# Editing a nanobody against a Hymenobacter sulfurtransferase

The surface covered by this nanobody was a stretch of β-strands and adjoining loops on a rhodanese-related sulfurtransferase from Hymenobacter. It offered aromatic and aliphatic side chains for packing, and polar groups for hydrogen bonding.

Target sequence: MEILAWLQAWYVARCDGEWEFREGIKLLSVSNPGWSVEINVSDTPLEDARIPLTQFHQSATDWYGYFLEDALFVGSGDPAKLEIILQVFRSLIEDSLPVASSATGS

Starting nanobody: QVQLVQSGGGLVQAGGSLRLSCAASVRLSTIYEMGWYRQAPGKQRELVADIIAGRFTVYADSGKGRFTISRDNAKNTVYLQMNRLKPEDTAVYYCHAKTMSPEDTEAWGQGTQVTVSS

Structure prediction before any mutation:
């Protein structure tokens, strides 16, 4: 599944009349330049997970990173890294799914 | 409106070190990105180092391995430690900050001259 379609389906699955009021997904540009992504993972298997800062920095134009704490996934990267950041998030979500239910996940 | 007050800078010999400071008028927790740019005469302003979301650090290639950006939340201050300075580092250095405000609250410091002599 294409990453944007996956993110939209994931977002729809999170909406329960309460979660979406707590700033579910934020996408921002940063000035150096690049992207920043914040995704609320409360009420998911990742809610209590912690991922320390993970950063890849080859150059000022080739970098990205992410971390997870306080029920918030945070990613940032150069202008070409938005999809990679979202793929990291998808992998974290898919790895958190119960065994034998991956065929029913979307 | 965020105000940024810079200190540090001056004249130093090649191979020397300087530490630039930038104090913000608000808590650093309200500032989404804060960093340093520089401009030499006749050149465009260029990134030196940036901190995003208080955690991600990005460095320009020209200062990689020699410059370190850091912050002190208690003092609302961001630092640029510059080691092994070269004449090519001679420029006016500007602190920059941007908040998450929808009104695009951006601020620049007043600038500080760094001059590296051989």
């Amino acid at each position: 599944m294409e990453i944007l379609a996956w993110l939209q389906a994931w977002y729809v699955a999170r909406c329960d009349g309460e979660w979406e009021f707590r700033e579910g997904i934020k996408l921002l540009s940063v000035s150096n330049p690049g992207w920043s992504v914040e995704i609320n993972v409360s009420d998911t298997p990742l809610e209590d997970a912690r991922i320390p800062l993970t950063q890849f920095h080859q150059s000022a134009t080739d970098w990205y990173g992410y971390f997870l704490e306080d029920a918030l996934f945070v990613g940032s990267g150069d202008p070409a890294k938005l999809e990679i950041i979202l793929q990291v998030f998808r992998s974290l979500i898919e790895d958190s799914l119960p065994v034998a239910s991956s065929a029913t996940g979307s | 409106q965020v105000q940024l007050v810079q200190s540090g800078g001056g004249l130093v010999q090649a191979g020397g070190s300087l530490r630039l400071s930038c104090a913000a008028s608000v808590r650093l927790s309200t500032i989404y990105e804060m960093g340093w740019y520089r401009q030499a005469p006749g050149k465009q302003r260029e990134l030196v180092a940036d901190i995003i979301a208080g955690r991600f650090t990005v460095y320009a290639d020209s200062g990689k391995g020699r410059f370190t950006i850091s912050r002190d939340n208690a003092k609302n201050t961001v630092y640029l430690q510059m080691n092994r300075l070269k004449p090519e580092d001679t420029a006016v250095y500007y602190c920059h900050a941007k908040t998450m405000s929808p009104e695009d609250t951006e601020a620049w410091g007043q600038g500080t001259q760094v001059t590296v002599s051989s």

Residues are numbered sequentially along each chain, not by an antibody scheme. Of the nanobody's three binding loops, CDR2 lay across the strands bearing target Trp63 and Phe67, CDR1 met target Val30 and Ser31, and CDR3 reached target Leu28. All structures and outcomes described here were computed from predicted interfaces, not measured. Each candidate carried one edit to the template, the best design up to that point.

1. Threonine was put in place of Lys98, a CDR3 residue that only grazed target Ser31. With this edit, predicted binding came out about equal to the template's. Threonine made the same glancing contact, suggesting that neither side chain contributed much, and lysine stayed.

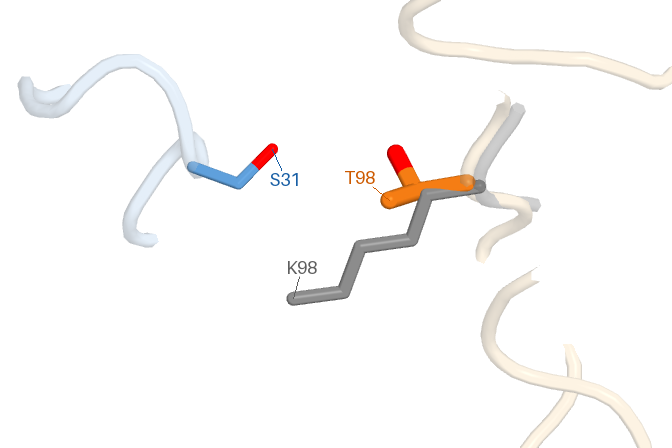
Threonine (orange) in place of binder Lys98 (gray), beside target Ser31 (blue). The close-ups each come from a single predicted structure, whose polar contacts are dashed; only those that persist from model to model count as bonds in the text.

2. Tryptophan was tried in place of Val58, which lay in CDR2 against target His57 and Trp63. If tested, this candidate would be expected to come out ahead of the template. The indole packed against target Asn32, Ala60 and Trp63 and hydrogen-bonded to the Ala60 backbone. Its reach and ring NH apparently outweighed the loss of hydrogen bonds elsewhere, to target Ser36 and Gln55. The edit was carried forward.

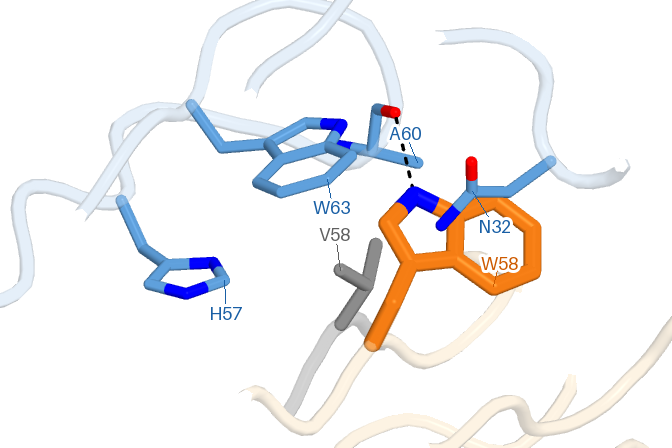
Tryptophan in place of binder Val58, with target Asn32, His57, Ala60 and Trp63.

3. Asparagine went in place of Asp50 in CDR2, which by now only brushed target Ser31 and Asn32. The predicted outcome was a gain of affinity. Asparagine hydrogen-bonded to target Asn32, while binder Thr57 and Tyr59 gained hydrogen bonds to target Gln55 and His57, respectively. A neutral amide is probably less costly to bury here than a carboxylate. This candidate became the template.

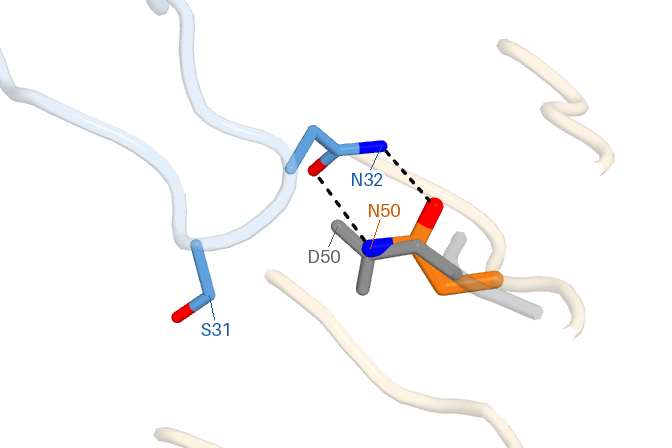
Asparagine in place of binder Asp50, with target Ser31 and Asn32.

4. Isoleucine was put in place of Phe56, whose ring extended from CDR2 over target Leu53, Gly65, Tyr66, Phe67, Val74, Gly75 and Ser76. The modelled association seemed to hold. Isoleucine still covered both glycines, Phe67 and Ser76, so a smaller hydrophobic group apparently sufficed on this patch. The template kept phenylalanine.

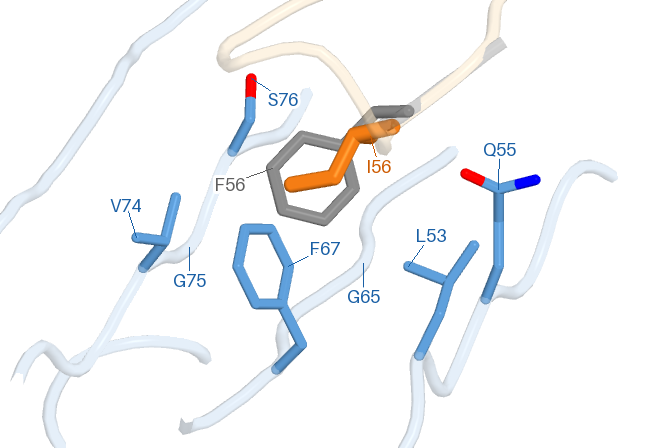
Isoleucine in place of binder Phe56, with target Gly65, Phe67, Gly75 and Ser76.

5. Isoleucine was tried in place of Trp58, which touched target Asn32, His57, Ala60 and Trp63. Predicted binding came out far weaker than for the template. Both the packing and the hydrogen bond at target Ala60 vanished, as did a bond from binder Thr57 to target Gln55. The branched side chain was probably too short to stand in for the indole.

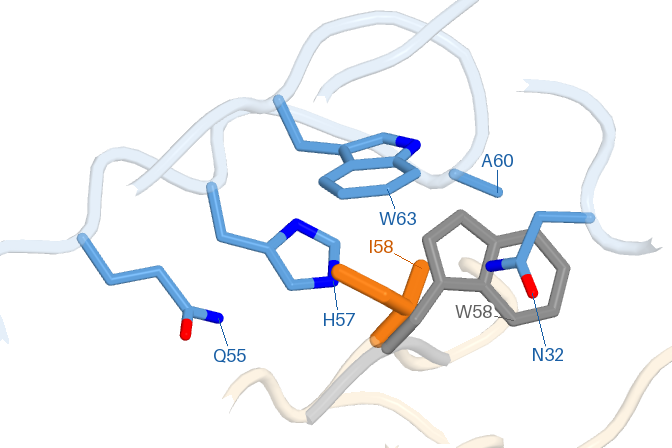
Isoleucine in place of binder Trp58, with target Asn32, His57, Ala60 and Trp63.

6. Tyrosine in place of Phe56 added a hydroxyl to the ring covering target Gly65 and Gly75. In a test, this candidate would be expected to fall far behind the template. It could not be placed reliably on the target, so its contacts were unknown. The snug patch may have offered the hydroxyl neither room nor a partner.

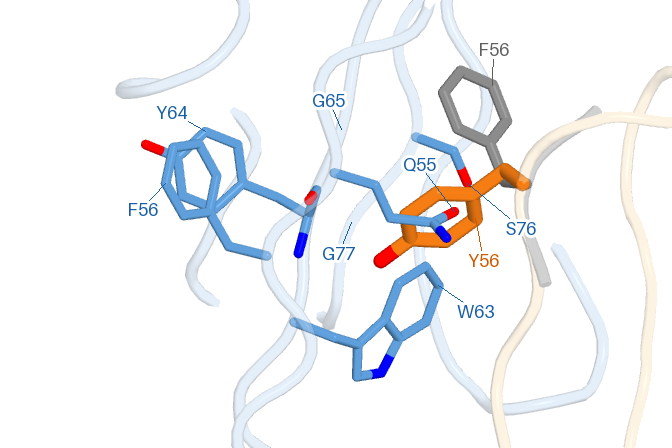
Tyrosine in place of binder Phe56, laid onto the template's pose near target Gln55, Trp63, Gly65 and Ser76.

7. Leucine went in place of Ile52, a CDR2 residue resting on target Val30 and Trp63. The prediction was essentially no change in affinity. Leucine met the same two residues, suggesting that hydrophobic bulk mattered more than branching. Isoleucine was retained.

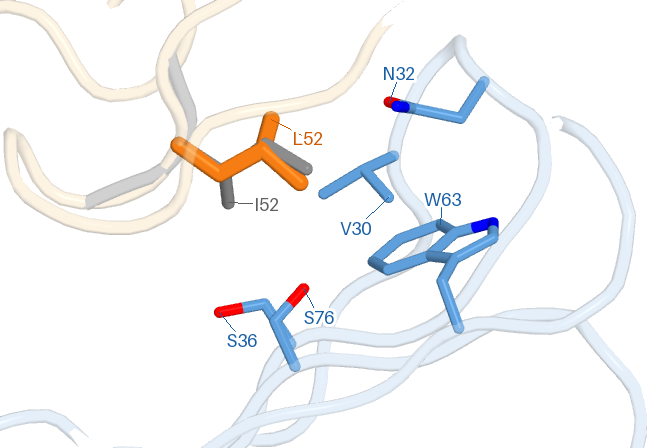
Leucine in place of binder Ile52, with target Val30 and Trp63.

8. Phenylalanine was put in place of Arg55 in CDR2, which leaned on target Phe67 and formed a salt bridge with target Glu69. The modelled association seemed to deteriorate. The ring packed against target Leu53 and Phe67, but this apparently did not repay the loss of the charge pair.

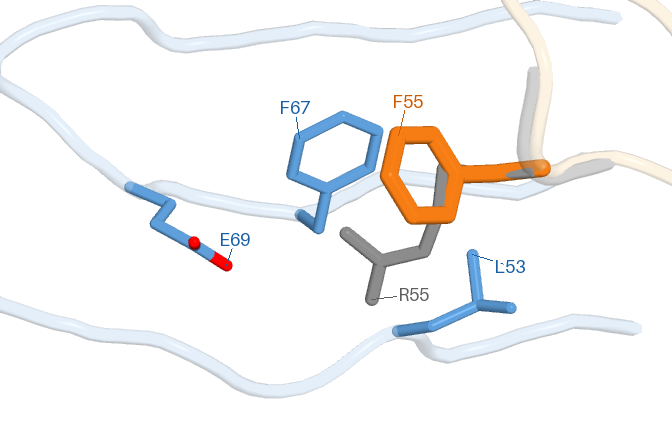
Phenylalanine in place of binder Arg55, with target Leu53, Phe67 and Glu69.

9. Valine was then tried in place of Arg55, the partner of target Phe67 and Glu69. Computed binding came out weaker than for the template. Valine still touched Phe67 but could form no salt bridge. That loss, shared with the phenylalanine candidate, was the likely cause, and arginine stayed.

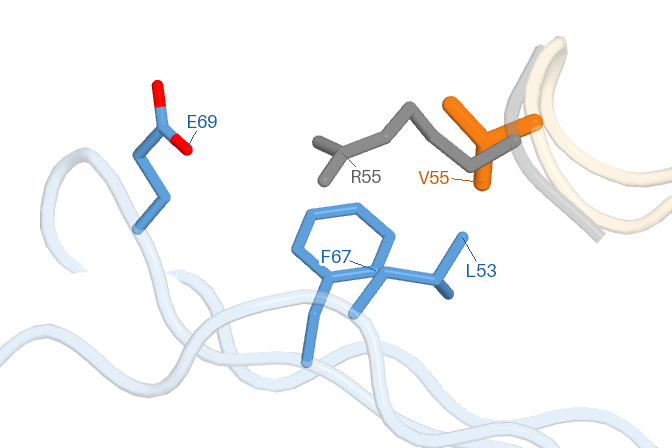
Valine in place of binder Arg55, with target Leu53, Phe67 and Glu69.

10. Phenylalanine went in place of Asn50, which hydrogen-bonded to target Asn32. If tested, this candidate would be expected to trail the template. The ring lay against target Ser31 and Asn32 without that bond, and a large nonpolar group probably suited this polar loop poorly.

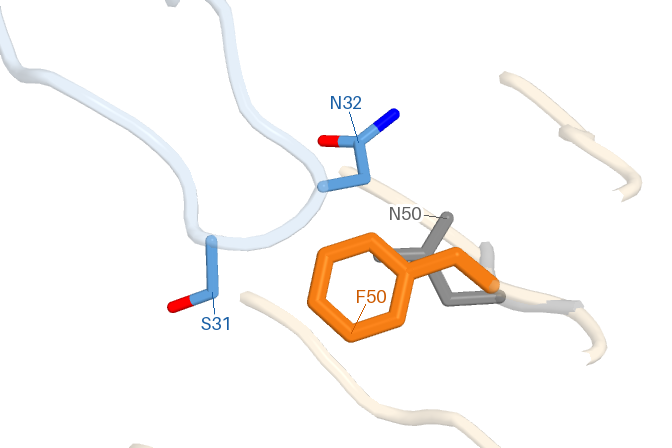
Phenylalanine in place of binder Asn50, with target Ser31 and Asn32.

11. Phenylalanine was put in place of Trp58, which spanned target Asn32, His57, Ala60 and Trp63. The predicted outcome was a loss of affinity. The smaller ring kept only His57 and Trp63, and nearby binder residues lost hydrogen bonds to target Gln55, His57 and Ala60. Aromatic character alone seemed insufficient without the indole's size and NH.

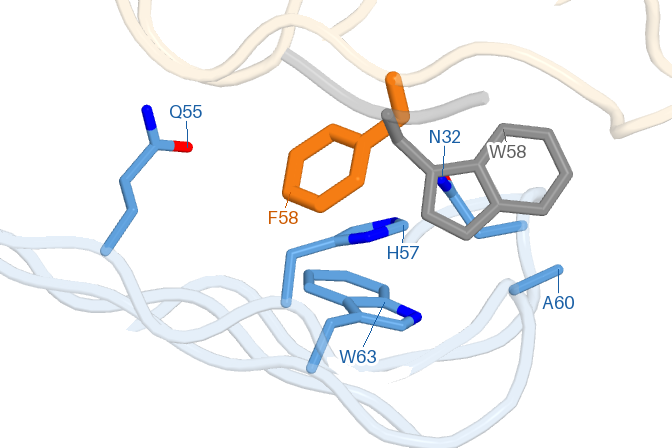
Phenylalanine in place of binder Trp58, with target Asn32, His57, Ala60 and Trp63.

12. Phenylalanine was tried in place of Tyr59, a CDR2 residue whose backbone hydrogen-bonded to target His57. The modelled association seemed unchanged. The bond survived, as was reasonable for one that did not involve the hydroxyl. The template kept tyrosine.

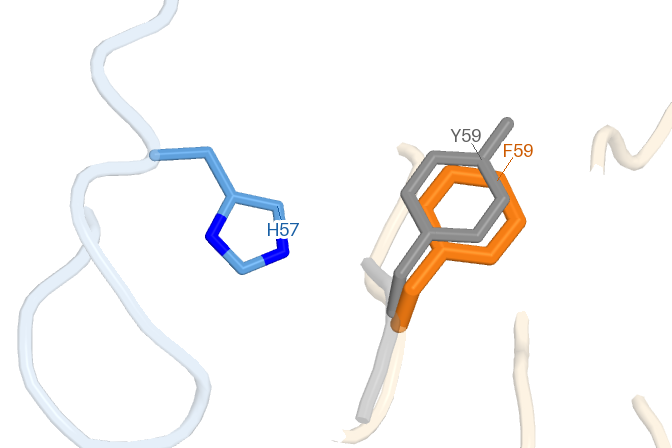
Phenylalanine in place of binder Tyr59, with target His57.

13. Valine in place of Trp58 restored the starting residue where the indole had met target Asn32, His57, Ala60 and Trp63. Predicted binding came out weaker than for the template, although binder Tyr32 regained its bond to target Ser36. Like isoleucine and phenylalanine, valine missed Ala60, which pointed to that contact as tryptophan's advantage. The contacts did not clearly explain why isoleucine cost the most.

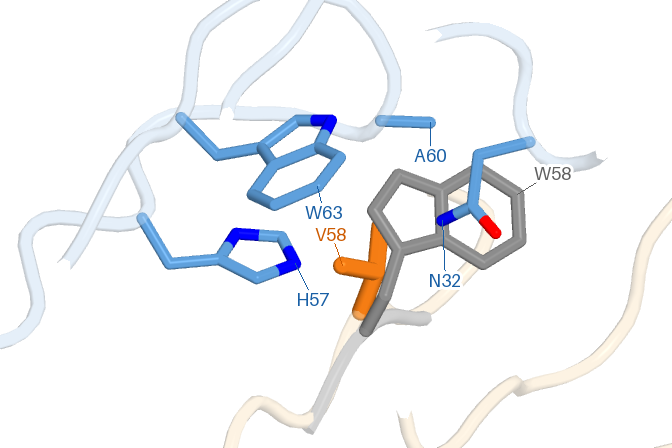
Valine in place of binder Trp58, with target Asn32, His57, Ala60 and Trp63.

14. Arginine went in place of Glu33 in CDR1, which packed against target Val30 and Ser31 and hydrogen-bonded to both the side chain and backbone of that serine. This candidate would be expected to test far behind the template. No dependable bound structure emerged. Arginine, longer and oppositely charged, presumably could not replace the carboxylate as a hydrogen-bond acceptor.

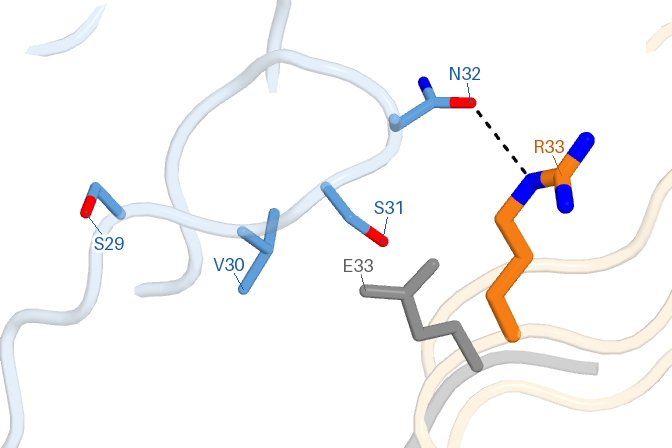
Arginine in place of binder Glu33, with target Ser29, Val30, Ser31 and Asn32.

15. Histidine was put in place of Tyr32, a CDR1 residue lying on target Val30. The predicted outcome was no appreciable change in affinity. Histidine instead touched and hydrogen-bonded to target Ser36, apparently an even trade, and was not adopted.

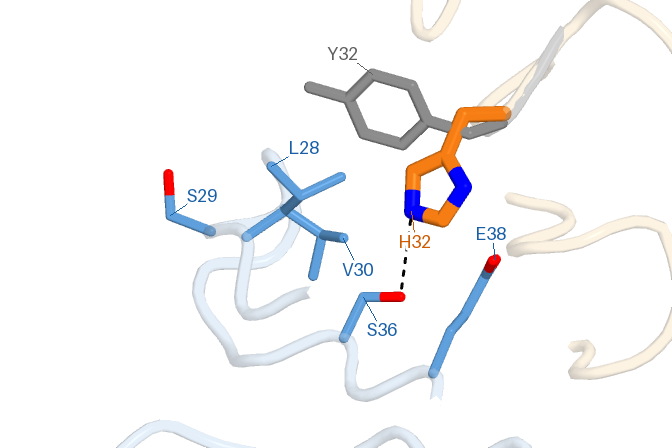
Histidine in place of binder Tyr32, with target Val30 and Ser36.

16. Isoleucine was tried in place of Tyr32, removing the ring next to target Val30. The modelled association seemed to hold. Isoleucine settled against target Leu28, and binder Lys98 gained a hydrogen bond to the backbone of target Ser29. One modest contact again seemed to substitute for another, and tyrosine remained.

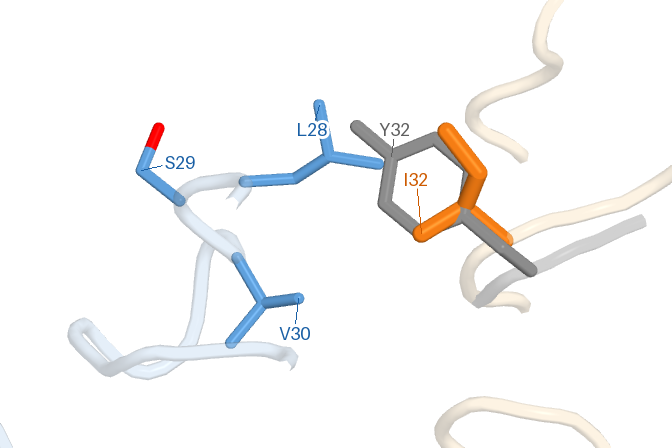
Isoleucine in place of binder Tyr32, with target Leu28, Ser29 and Val30.

17. Tyrosine went in place of Met100, which reached from CDR3 to target Leu28. Predicted binding came out stronger than for the template. Tyrosine kept that contact, added packing against target Lys26 and Glu38, and hydrogen-bonded to Glu38. Binder Tyr32 also gained a bond to the backbone of target Ser29. The polar-tipped ring probably helped by extending the interface onto charged neighbours, and the edit was kept.

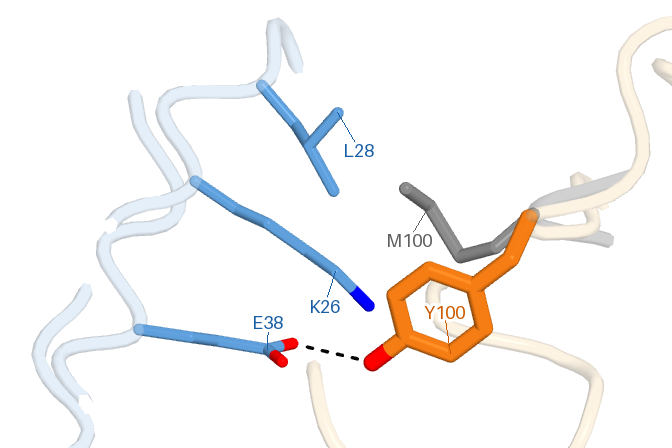
Tyrosine in place of binder Met100, with target Lys26, Leu28 and Glu38.

The best design was candidate 17, with asparagine in place of Asp50, tryptophan in place of Val58 and tyrosine in place of Met100. It was predicted to bind far better than the starting nanobody, and its interface was modelled with confidence.

Final nanobody: QVQLVQSGGGLVQAGGSLRLSCAASVRLSTIYEMGWYRQAPGKQRELVANIIAGRFTWYADSGKGRFTISRDNAKNTVYLQMNRLKPEDTAVYYCHAKTYSPEDTEAWGQGTQVTVSS

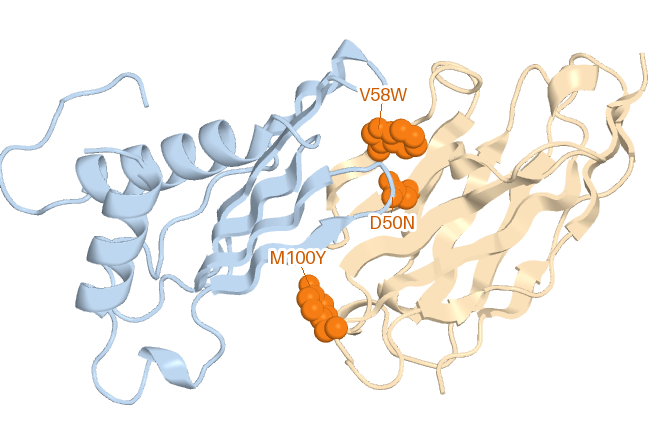
The whole final complex, with the target pale blue, the binder pale orange and the side chains that differ from the start as orange spheres.

Against this target, the predictions favored an interface built on CDR2, with side chains that supplied a hydrogen bond or salt bridge where the surface offered one. They preferred tryptophan at binder position 58, reaching the backbone of target Ala60, and a small neutral amide at position 50, facing target Asn32. Position 55 was best served by arginine paired with target Glu69, and position 56 by a nonpolar group, phenylalanine or isoleucine, over the target's glycines. Outside CDR2, the predictions favored glutamate at position 33 for target Ser31, and tyrosine at position 100 for target Leu28 and Glu38.

Binder positions 32, 52, 59 and 98 tolerated the edits tried. The changes to avoid, according to the predictions, were a smaller residue at 58, a hydroxyl on the ring at 56, a hydrophobic replacement at 55, a carboxylate or bulky ring at 50, and arginine at 33.